The surface this nanobody covers on archaeal translation initiation factor 1A combines a largely hydrophobic patch of strands, loops bearing acidic side chains, and the target's C-terminal tail.

Target sequence: MQRRSHKKKKTPEAPITRVRLPHEDEGEMFGIVAQLHGSNQIRIACADGQERMCRIPGKMRKRVWMRQNDLVIVKLWDFQPSKADVVWRFLGNQVEWLRRNGHLEGLSI

Starting nanobody: QVQLVETGGGLVQPGGSLRLSCTASGFTSRYGVMNWVRQAPGKGLEWLSGISVRYGYTSYADSVKGRFTISRDNAKNTLYLQMNSLQPDDTAVYFCARSFPMSAGIDTPGMEYWGQGTQVTVSS

The two are predicted to dock like this:
Amino acid sequence: MQRRSHKKKKTPEAPITRVRLPHEDEGEMFGIVAQLHGSNQIRIACADGQERMCRIPGKMRKRVWMRQNDLVIVKLWDFQPSKADVVWRFLGNQVEWLRRNGHLEGLSI
Amino acid sequence: QVQLVETGGGLVQPGGSLRLSCTASGFTSRYGVMNWVRQAPGKGLEWLSGISVRYGYTSYADSVKGRFTISRDNAKNTLYLQMNSLQPDDTAVYFCARSFPMSAGIDTPGMEYWGQGTQVTVSS
């Protein structure tokens, strides 16, 4: 047998120790993607019980693909809190970290 | 043990006012919506108002906007409903109930917990 073993180097995978949290003093809160609307707009069920039409900033839109039921962070507009921007989208392992650490209690997720 | 206990119901004349209270105990979560729901005799449940526990945002059914005011005292963990300009068709059992603030899109989640209800009767 002449094939060299093609091993990937074992990189120690650090456990997830912290995940981004909403900065509530800056108008941030958790939300869940309820419906996608065109290129820049997304309806989000927010942690205060309101649904909002939220904007996805262009830089984020190029790097992040959002789906219905994704967990996100939104930032409310300063003088129009019925509107918000999406500022973060969690991956599945990050959502599990949040759940294990009690950050999602009362949000049904 | 989670409990919701309503008080403050009673008999009032048309045009009168009444304030309902709901004391919540056994909840440890910082999220949630507290709601008032009523059921008139022989009718289904009617949602009236909600307030988010952490954020304080309120919402109202069109049928009670301007007459009813929801509020909450965080220190006492007590929900209130101020009802003004009461009319005979406001006669009902009034419930407080707790719901989740966000729904993940399969069935609309209903109320997670309910109180026992308090009777409000508006009659001369």

The structures here are modeled, so every effect on binding is a prediction rather than a measurement. Residues are numbered sequentially along each chain, not by an antibody scheme. Every mutation is in the nanobody, and each variant is compared with the reference, the best design so far.

## Tyrosine 57 to leucine

Tyr57, in the CDR2 loop, rests against the target's Asp48 and Gln50. Does leucine here make a better binder? Yes, it is predicted to be better, and it becomes the reference. Leu57 touches the same pair, suggesting that the aromatic ring is unnecessary, though the contacts do not explain the gain.

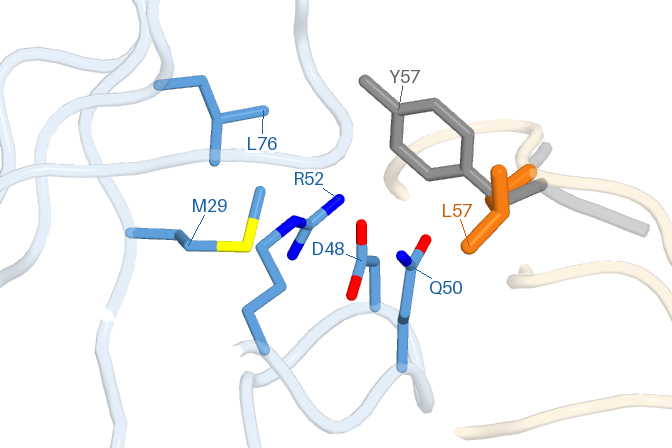
Tyrosine 57 (gray) to leucine (orange), with target residues including Asp48 and Gln50 in blue. Throughout, dashed lines are the polar contacts of just the one model drawn; the discussion ignores those that don't recur across predictions.

## Phenylalanine 100 to serine

Phe100, in CDR3, lies against Gly106 and Ser108 of the target's tail. Does the serine variant bind more tightly? Yes, modeled binding is tighter, and serine is carried forward. Ser100 hydrogen-bonds to the target's Gly106 backbone and touches its Leu107 and Ser108. A compact polar group probably suits this stretch better than a bulky ring.

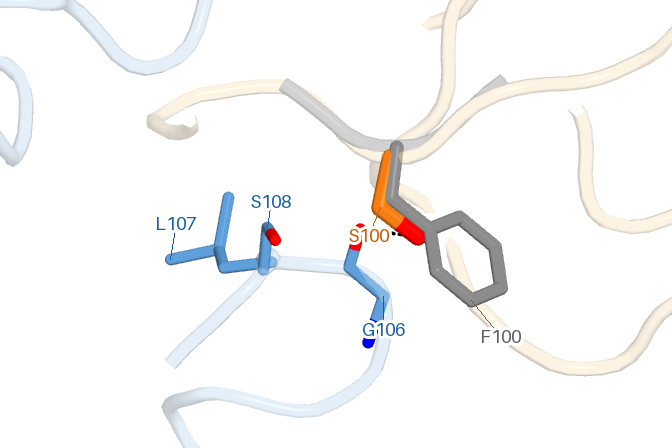
Phenylalanine 100 to serine, beside target Gly106, Leu107 and Ser108.

## Proline 101 to alanine

Pro101, in CDR3, contacts target Ala47 and Leu107 and shares a backbone hydrogen bond with target Ser108. Is the binder worse with alanine? Yes, it is predicted to bind far worse. Ala101 keeps Ala47 but loses Leu107, and its backbone bond shifts to target Gly106. Proline's ring may both supply packing and hold the loop in shape.

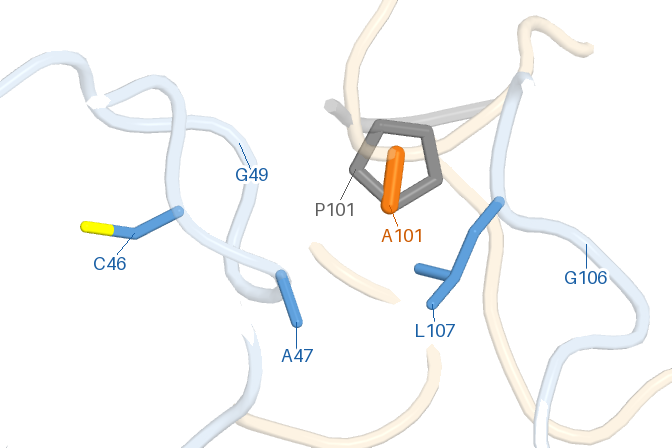
Proline 101 to alanine, near target Ala47, Gly106 and Leu107.

## Leucine 57 to threonine

Leu57 touches the target's Asp48 and Gln50 with a purely nonpolar side chain. Does threonine hurt binding? No, it helps in the model, and this variant becomes the reference. Thr57 keeps both contacts and adds a hydrogen bond to Asp48, a likely source of the gain.

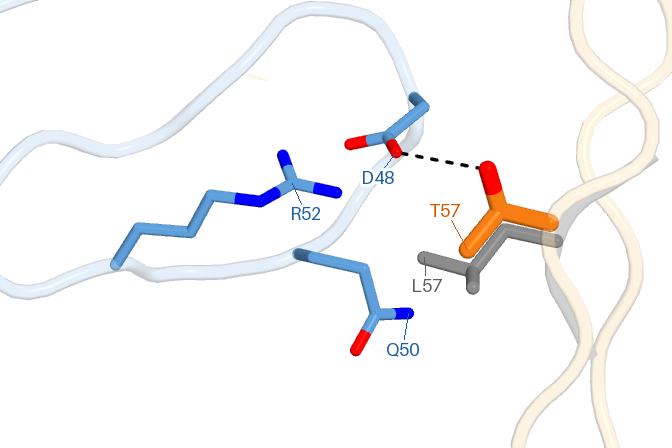
Leucine 57 to threonine, beside target Asp48, Gln50 and Arg52.

## Proline 101 to methionine

Pro101 still meets target Ala47 and Leu107, its backbone bonded to target Ser108. Is the methionine version a better binder? No, it is predicted to be much poorer. The model cannot place this variant reliably, so its contacts are unknown. A long, flexible side chain may be a poor substitute for a rigid ring.

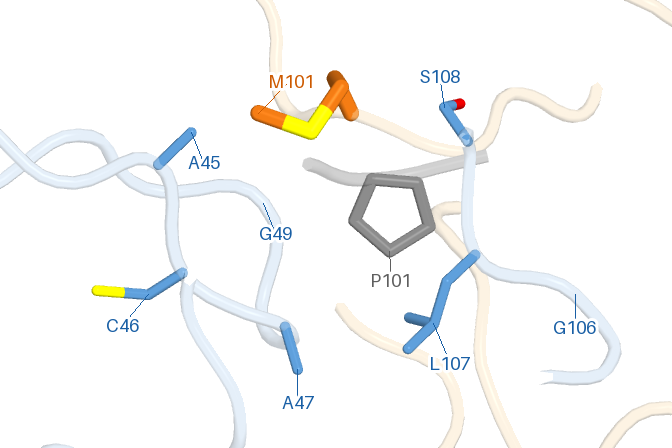
Proline 101 to methionine, overlaid on the reference pose near target Ala47, Leu107 and Ser108.

## Valine 33 to alanine

Val33, in CDR1, only grazes the target's Asp48 and Gly49. Does alanine tighten binding? No, computed binding is far weaker. Ala33 has no lasting target contact, Thr57 loses target Gln50, and Ser100 loses its bond to target Gly106. Valine may support the neighboring binding loops.

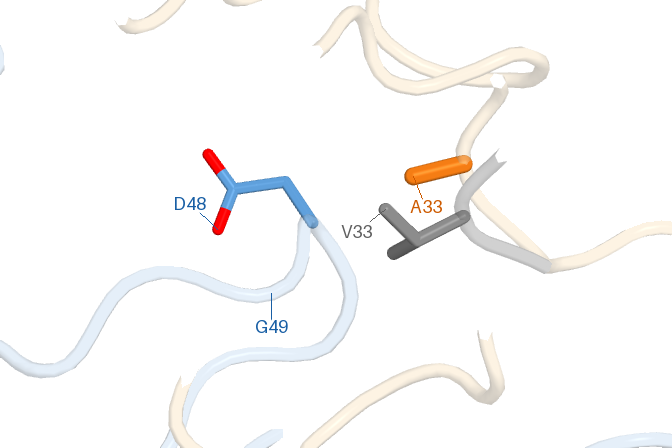
Valine 33 to alanine, near target Asp48 and Gly49.

## Glycine 105 to phenylalanine

The nanobody's Gly105, in CDR3, just brushes target Ala34. Is binding worse with phenylalanine? No, it is predicted to be about the same, and glycine stays. The ring finds no steady partner on the target, which probably explains why it adds nothing.

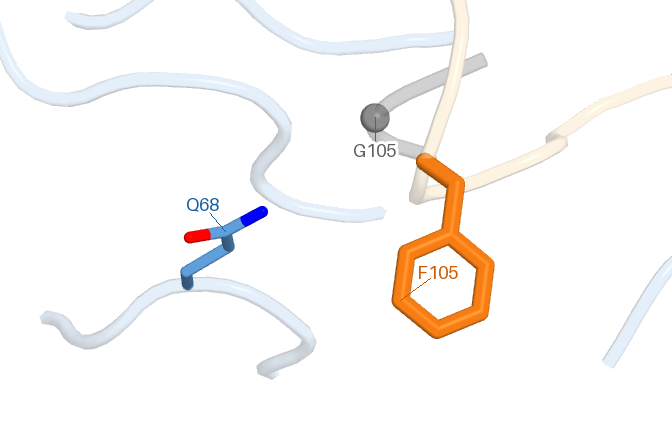
Glycine 105 to phenylalanine, shown with target Gln68.

## Methionine 102 to tyrosine

Met102, in CDR3, nestles among the target's Phe30, Gly31, Ile32, Cys46, Ala47, Leu107 and Ile109. Does tyrosine hurt binding? Yes, predicted binding suffers badly. Tyr102 touches only target Ala45, and Pro101 loses its backbone pairing with the tail. This hydrophobic pocket seems to fit flexible methionine but not a stiff ring with a polar tip.

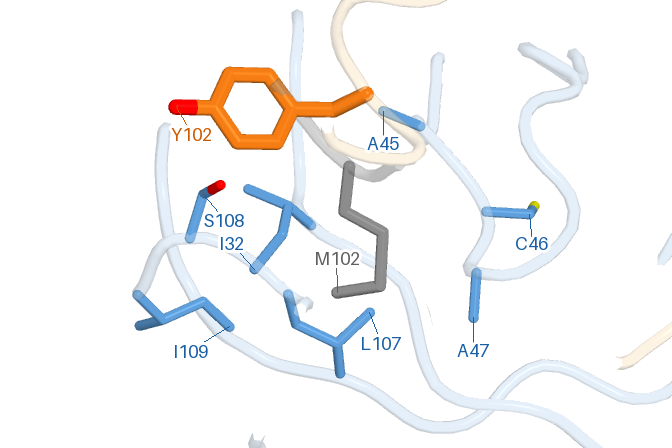
Methionine 102 to tyrosine, with target Ile32, Ala45, Leu107 and Ile109.

## Tyrosine 55 to lysine

Tyr55, in CDR2, hydrogen-bonds to target Glu24 and lies against target Met29, Ala47 and Asp48. Does lysine make a better binder? No, the prediction is far poorer, with no dependable binding arrangement to inspect. Even beside acidic residues, a positive charge apparently cannot replace the ring and its hydroxyl.

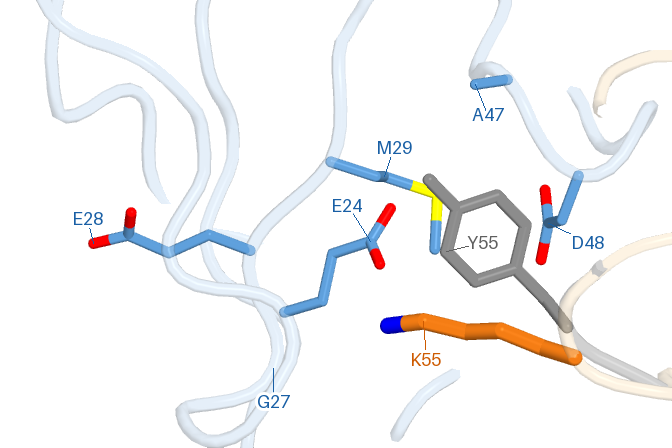
Tyrosine 55 to lysine, overlaid on the reference pose near target Glu24, Met29 and Asp48.

## Arginine 54 to glycine

Arg54, in CDR2, forms a salt bridge with target Glu24. Does the glycine variant bind more tightly? No, modeled binding is weaker. Gly54 makes no stable contact, and although the nanobody's Arg30 takes over the salt bridge, CDR3's hydrogen bonds to the tail rearrange. The replacement bridge may not support the same fit.

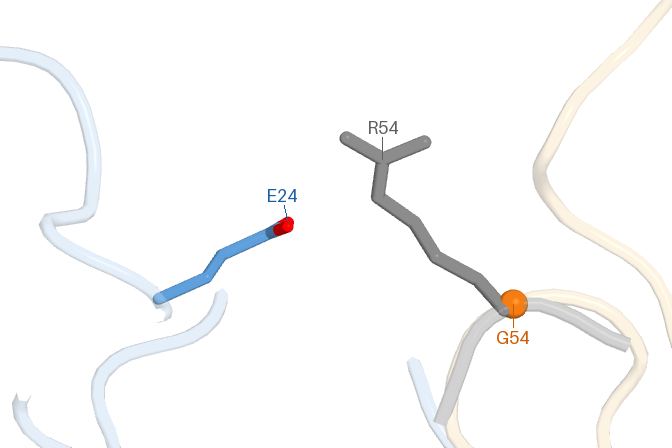
Arginine 54 to glycine, beside target Glu24.

## Threonine 57 to isoleucine

Thr57 hydrogen-bonds to target Asp48 and touches target Gln50. Is the binder worse with isoleucine? Yes, it is expected to bind worse. Ile57 touches Asp48 without a hydrogen bond, while Gln50 now bonds to the backbone of the nanobody's Thr58. Threonine and isoleucine branch alike, so the hydroxyl, perhaps with smaller size, is the likely advantage.

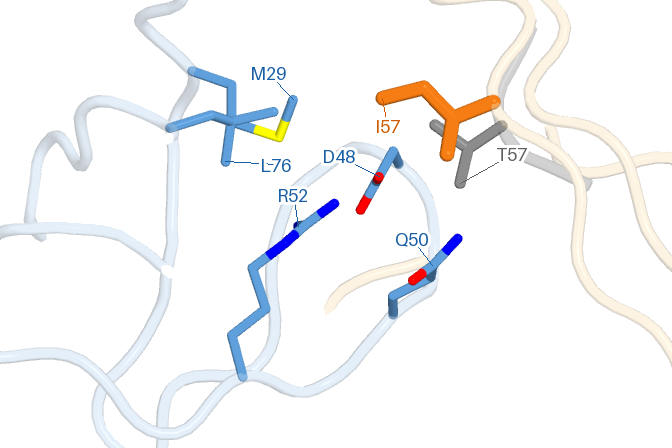
Threonine 57 to isoleucine, near target Asp48 and Gln50.

## Proline 101 to lysine

Pro101 spans the target's Ala47 and Leu107. Does lysine here hurt binding? Yes, the predicted loss is large. Lys101 touches only target Ser108, and both Ser100 and Met102 lose contacts. A long, charged side chain seems ill suited to this nonpolar spot.

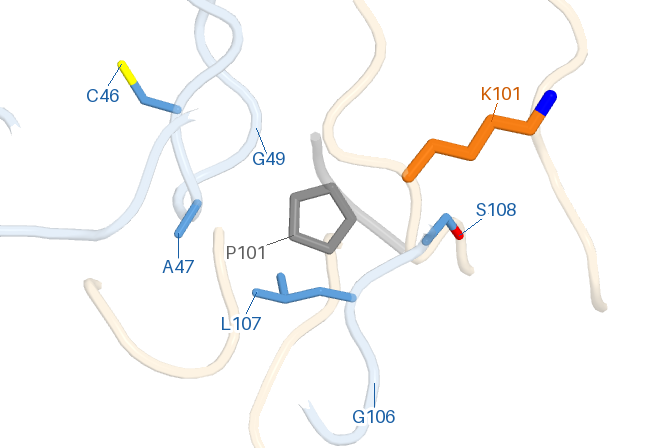
Proline 101 to lysine, with target Ala47, Leu107 and Ser108.

## Proline 101 to threonine

Besides touching target Ala47 and Leu107, Pro101 holds target Ser108 through backbone hydrogen bonds. Is the threonine version better? No, it is a poorer binder in the model, though the loss is smaller than with the other replacements. Thr101 keeps Ala47 and the Ser108 bonds but trades Leu107 for target Gly49. Preserving those bonds may soften the loss.

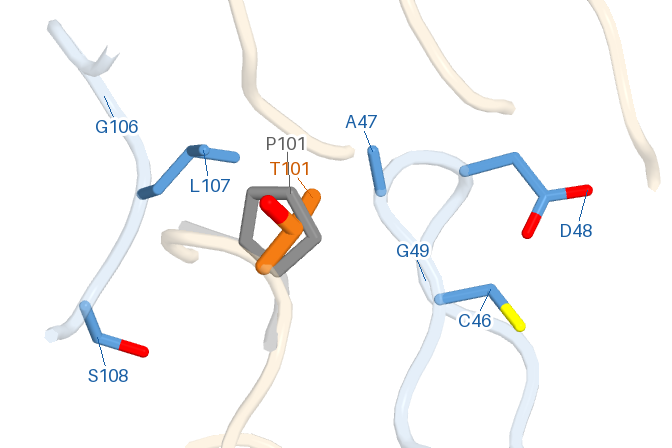
Proline 101 to threonine, near target Ala47, Gly49 and Ser108.

## Serine 100 to aspartate

Ser100 hydrogen-bonds to the target's Gly106 backbone and, through its own backbone, to target Ser108. Does aspartate bind more tightly? No, computed binding is weaker. Asp100 loses both bonds and only skims Ser108. Its negative charge is probably unwelcome near the tail's backbone carbonyls.

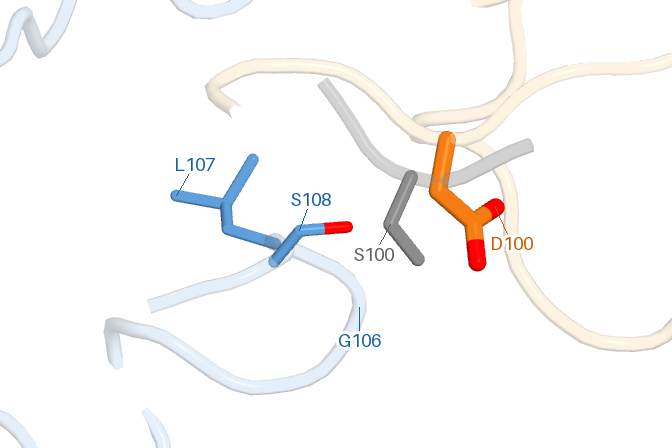
Serine 100 to aspartate, beside target Gly106, Leu107 and Ser108.

## Serine 100 to asparagine

The reference retains Ser100 and its bonds to target Gly106 and Ser108. Is the binder worse with asparagine? No, predicted binding is about the same, and serine stays. Asn100 keeps the backbone bond to Ser108 and simply rests against Gly106. Being compact and neutral may matter more here than the bond to Gly106.

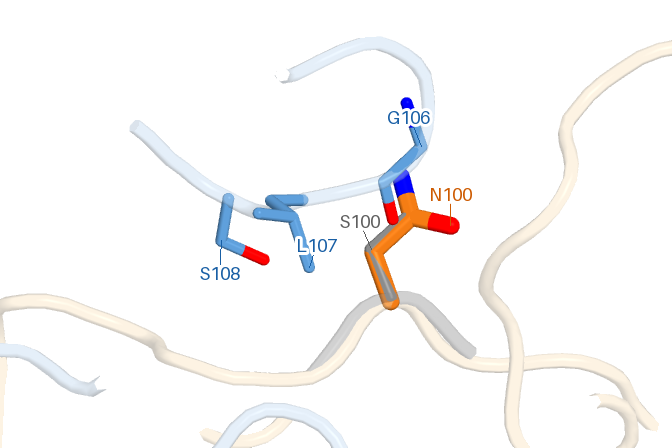
Serine 100 to asparagine, beside target Gly106, Leu107 and Ser108.

## Tyrosine 31 to leucine

Tyr31, in CDR1, covers the target's Ala47, Gly106 and Leu107. Does leucine hurt binding? Yes, modeled binding falls sharply. Leu31 reaches only Leu107, and Pro101 loses its backbone pairing with target Ser108. The broad ring likely steadies the tail in a way leucine cannot.

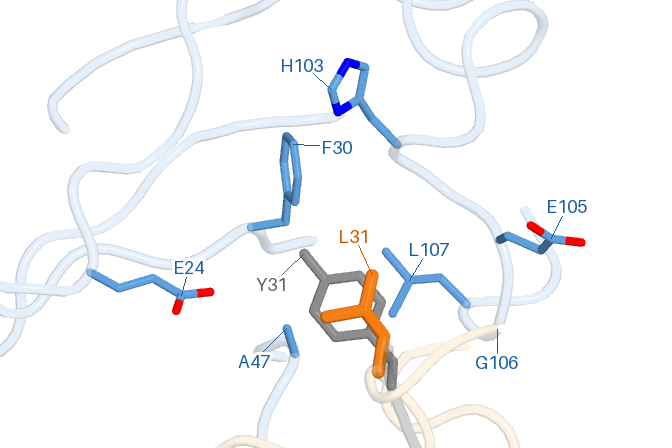
Tyrosine 31 to leucine, near target Ala47, Gly106 and Leu107.

## What this target wants

The best design carries two mutations, tyrosine 57 to threonine and phenylalanine 100 to serine, and is predicted to bind far better than the starting nanobody.

Its sequence: QVQLVETGGGLVQPGGSLRLSCTASGFTSRYGVMNWVRQAPGKGLEWLSGISVRYGTTSYADSVKGRFTISRDNAKNTLYLQMNSLQPDDTAVYFCARSSPMSAGIDTPGMEYWGQGTQVTVSS

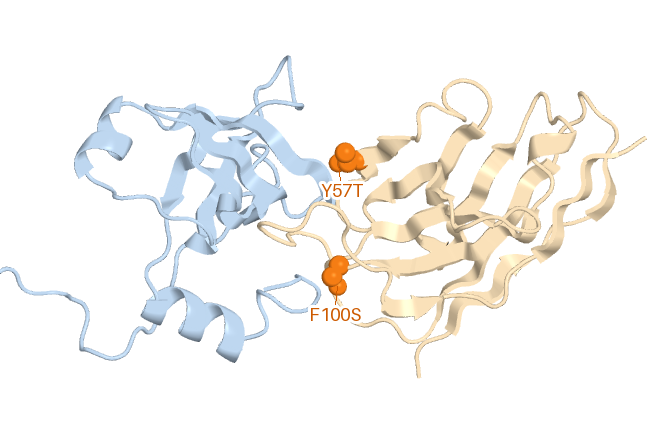
The whole final complex, with the target pale blue, the nanobody pale orange, and its Thr57 and Ser100 side chains as orange spheres.

The predictions favor a closely fitted hydrophobic center: flexible Met102 in the pocket between the target's strands and tail, with rigid Pro101 and aromatic Tyr31 against target Ala47 and Leu107. In CDR2, they favor Arg54's positive charge and Tyr55's ring and hydroxyl at target Glu24, plus the small hydrogen-bond donor Thr57 at target Asp48. Nanobody position 100 does best with a compact, neutral, polar residue such as serine or asparagine.

On the nanobody, the models argue against bulky or nonpolar side chains at 57, phenylalanine or a negative charge at 100, tyrosine at 102, lysine at 55, and every tested replacement of Pro101. Added bulk at 105 brings no predicted gain, while Val33 is worth keeping despite how little of the target it touches.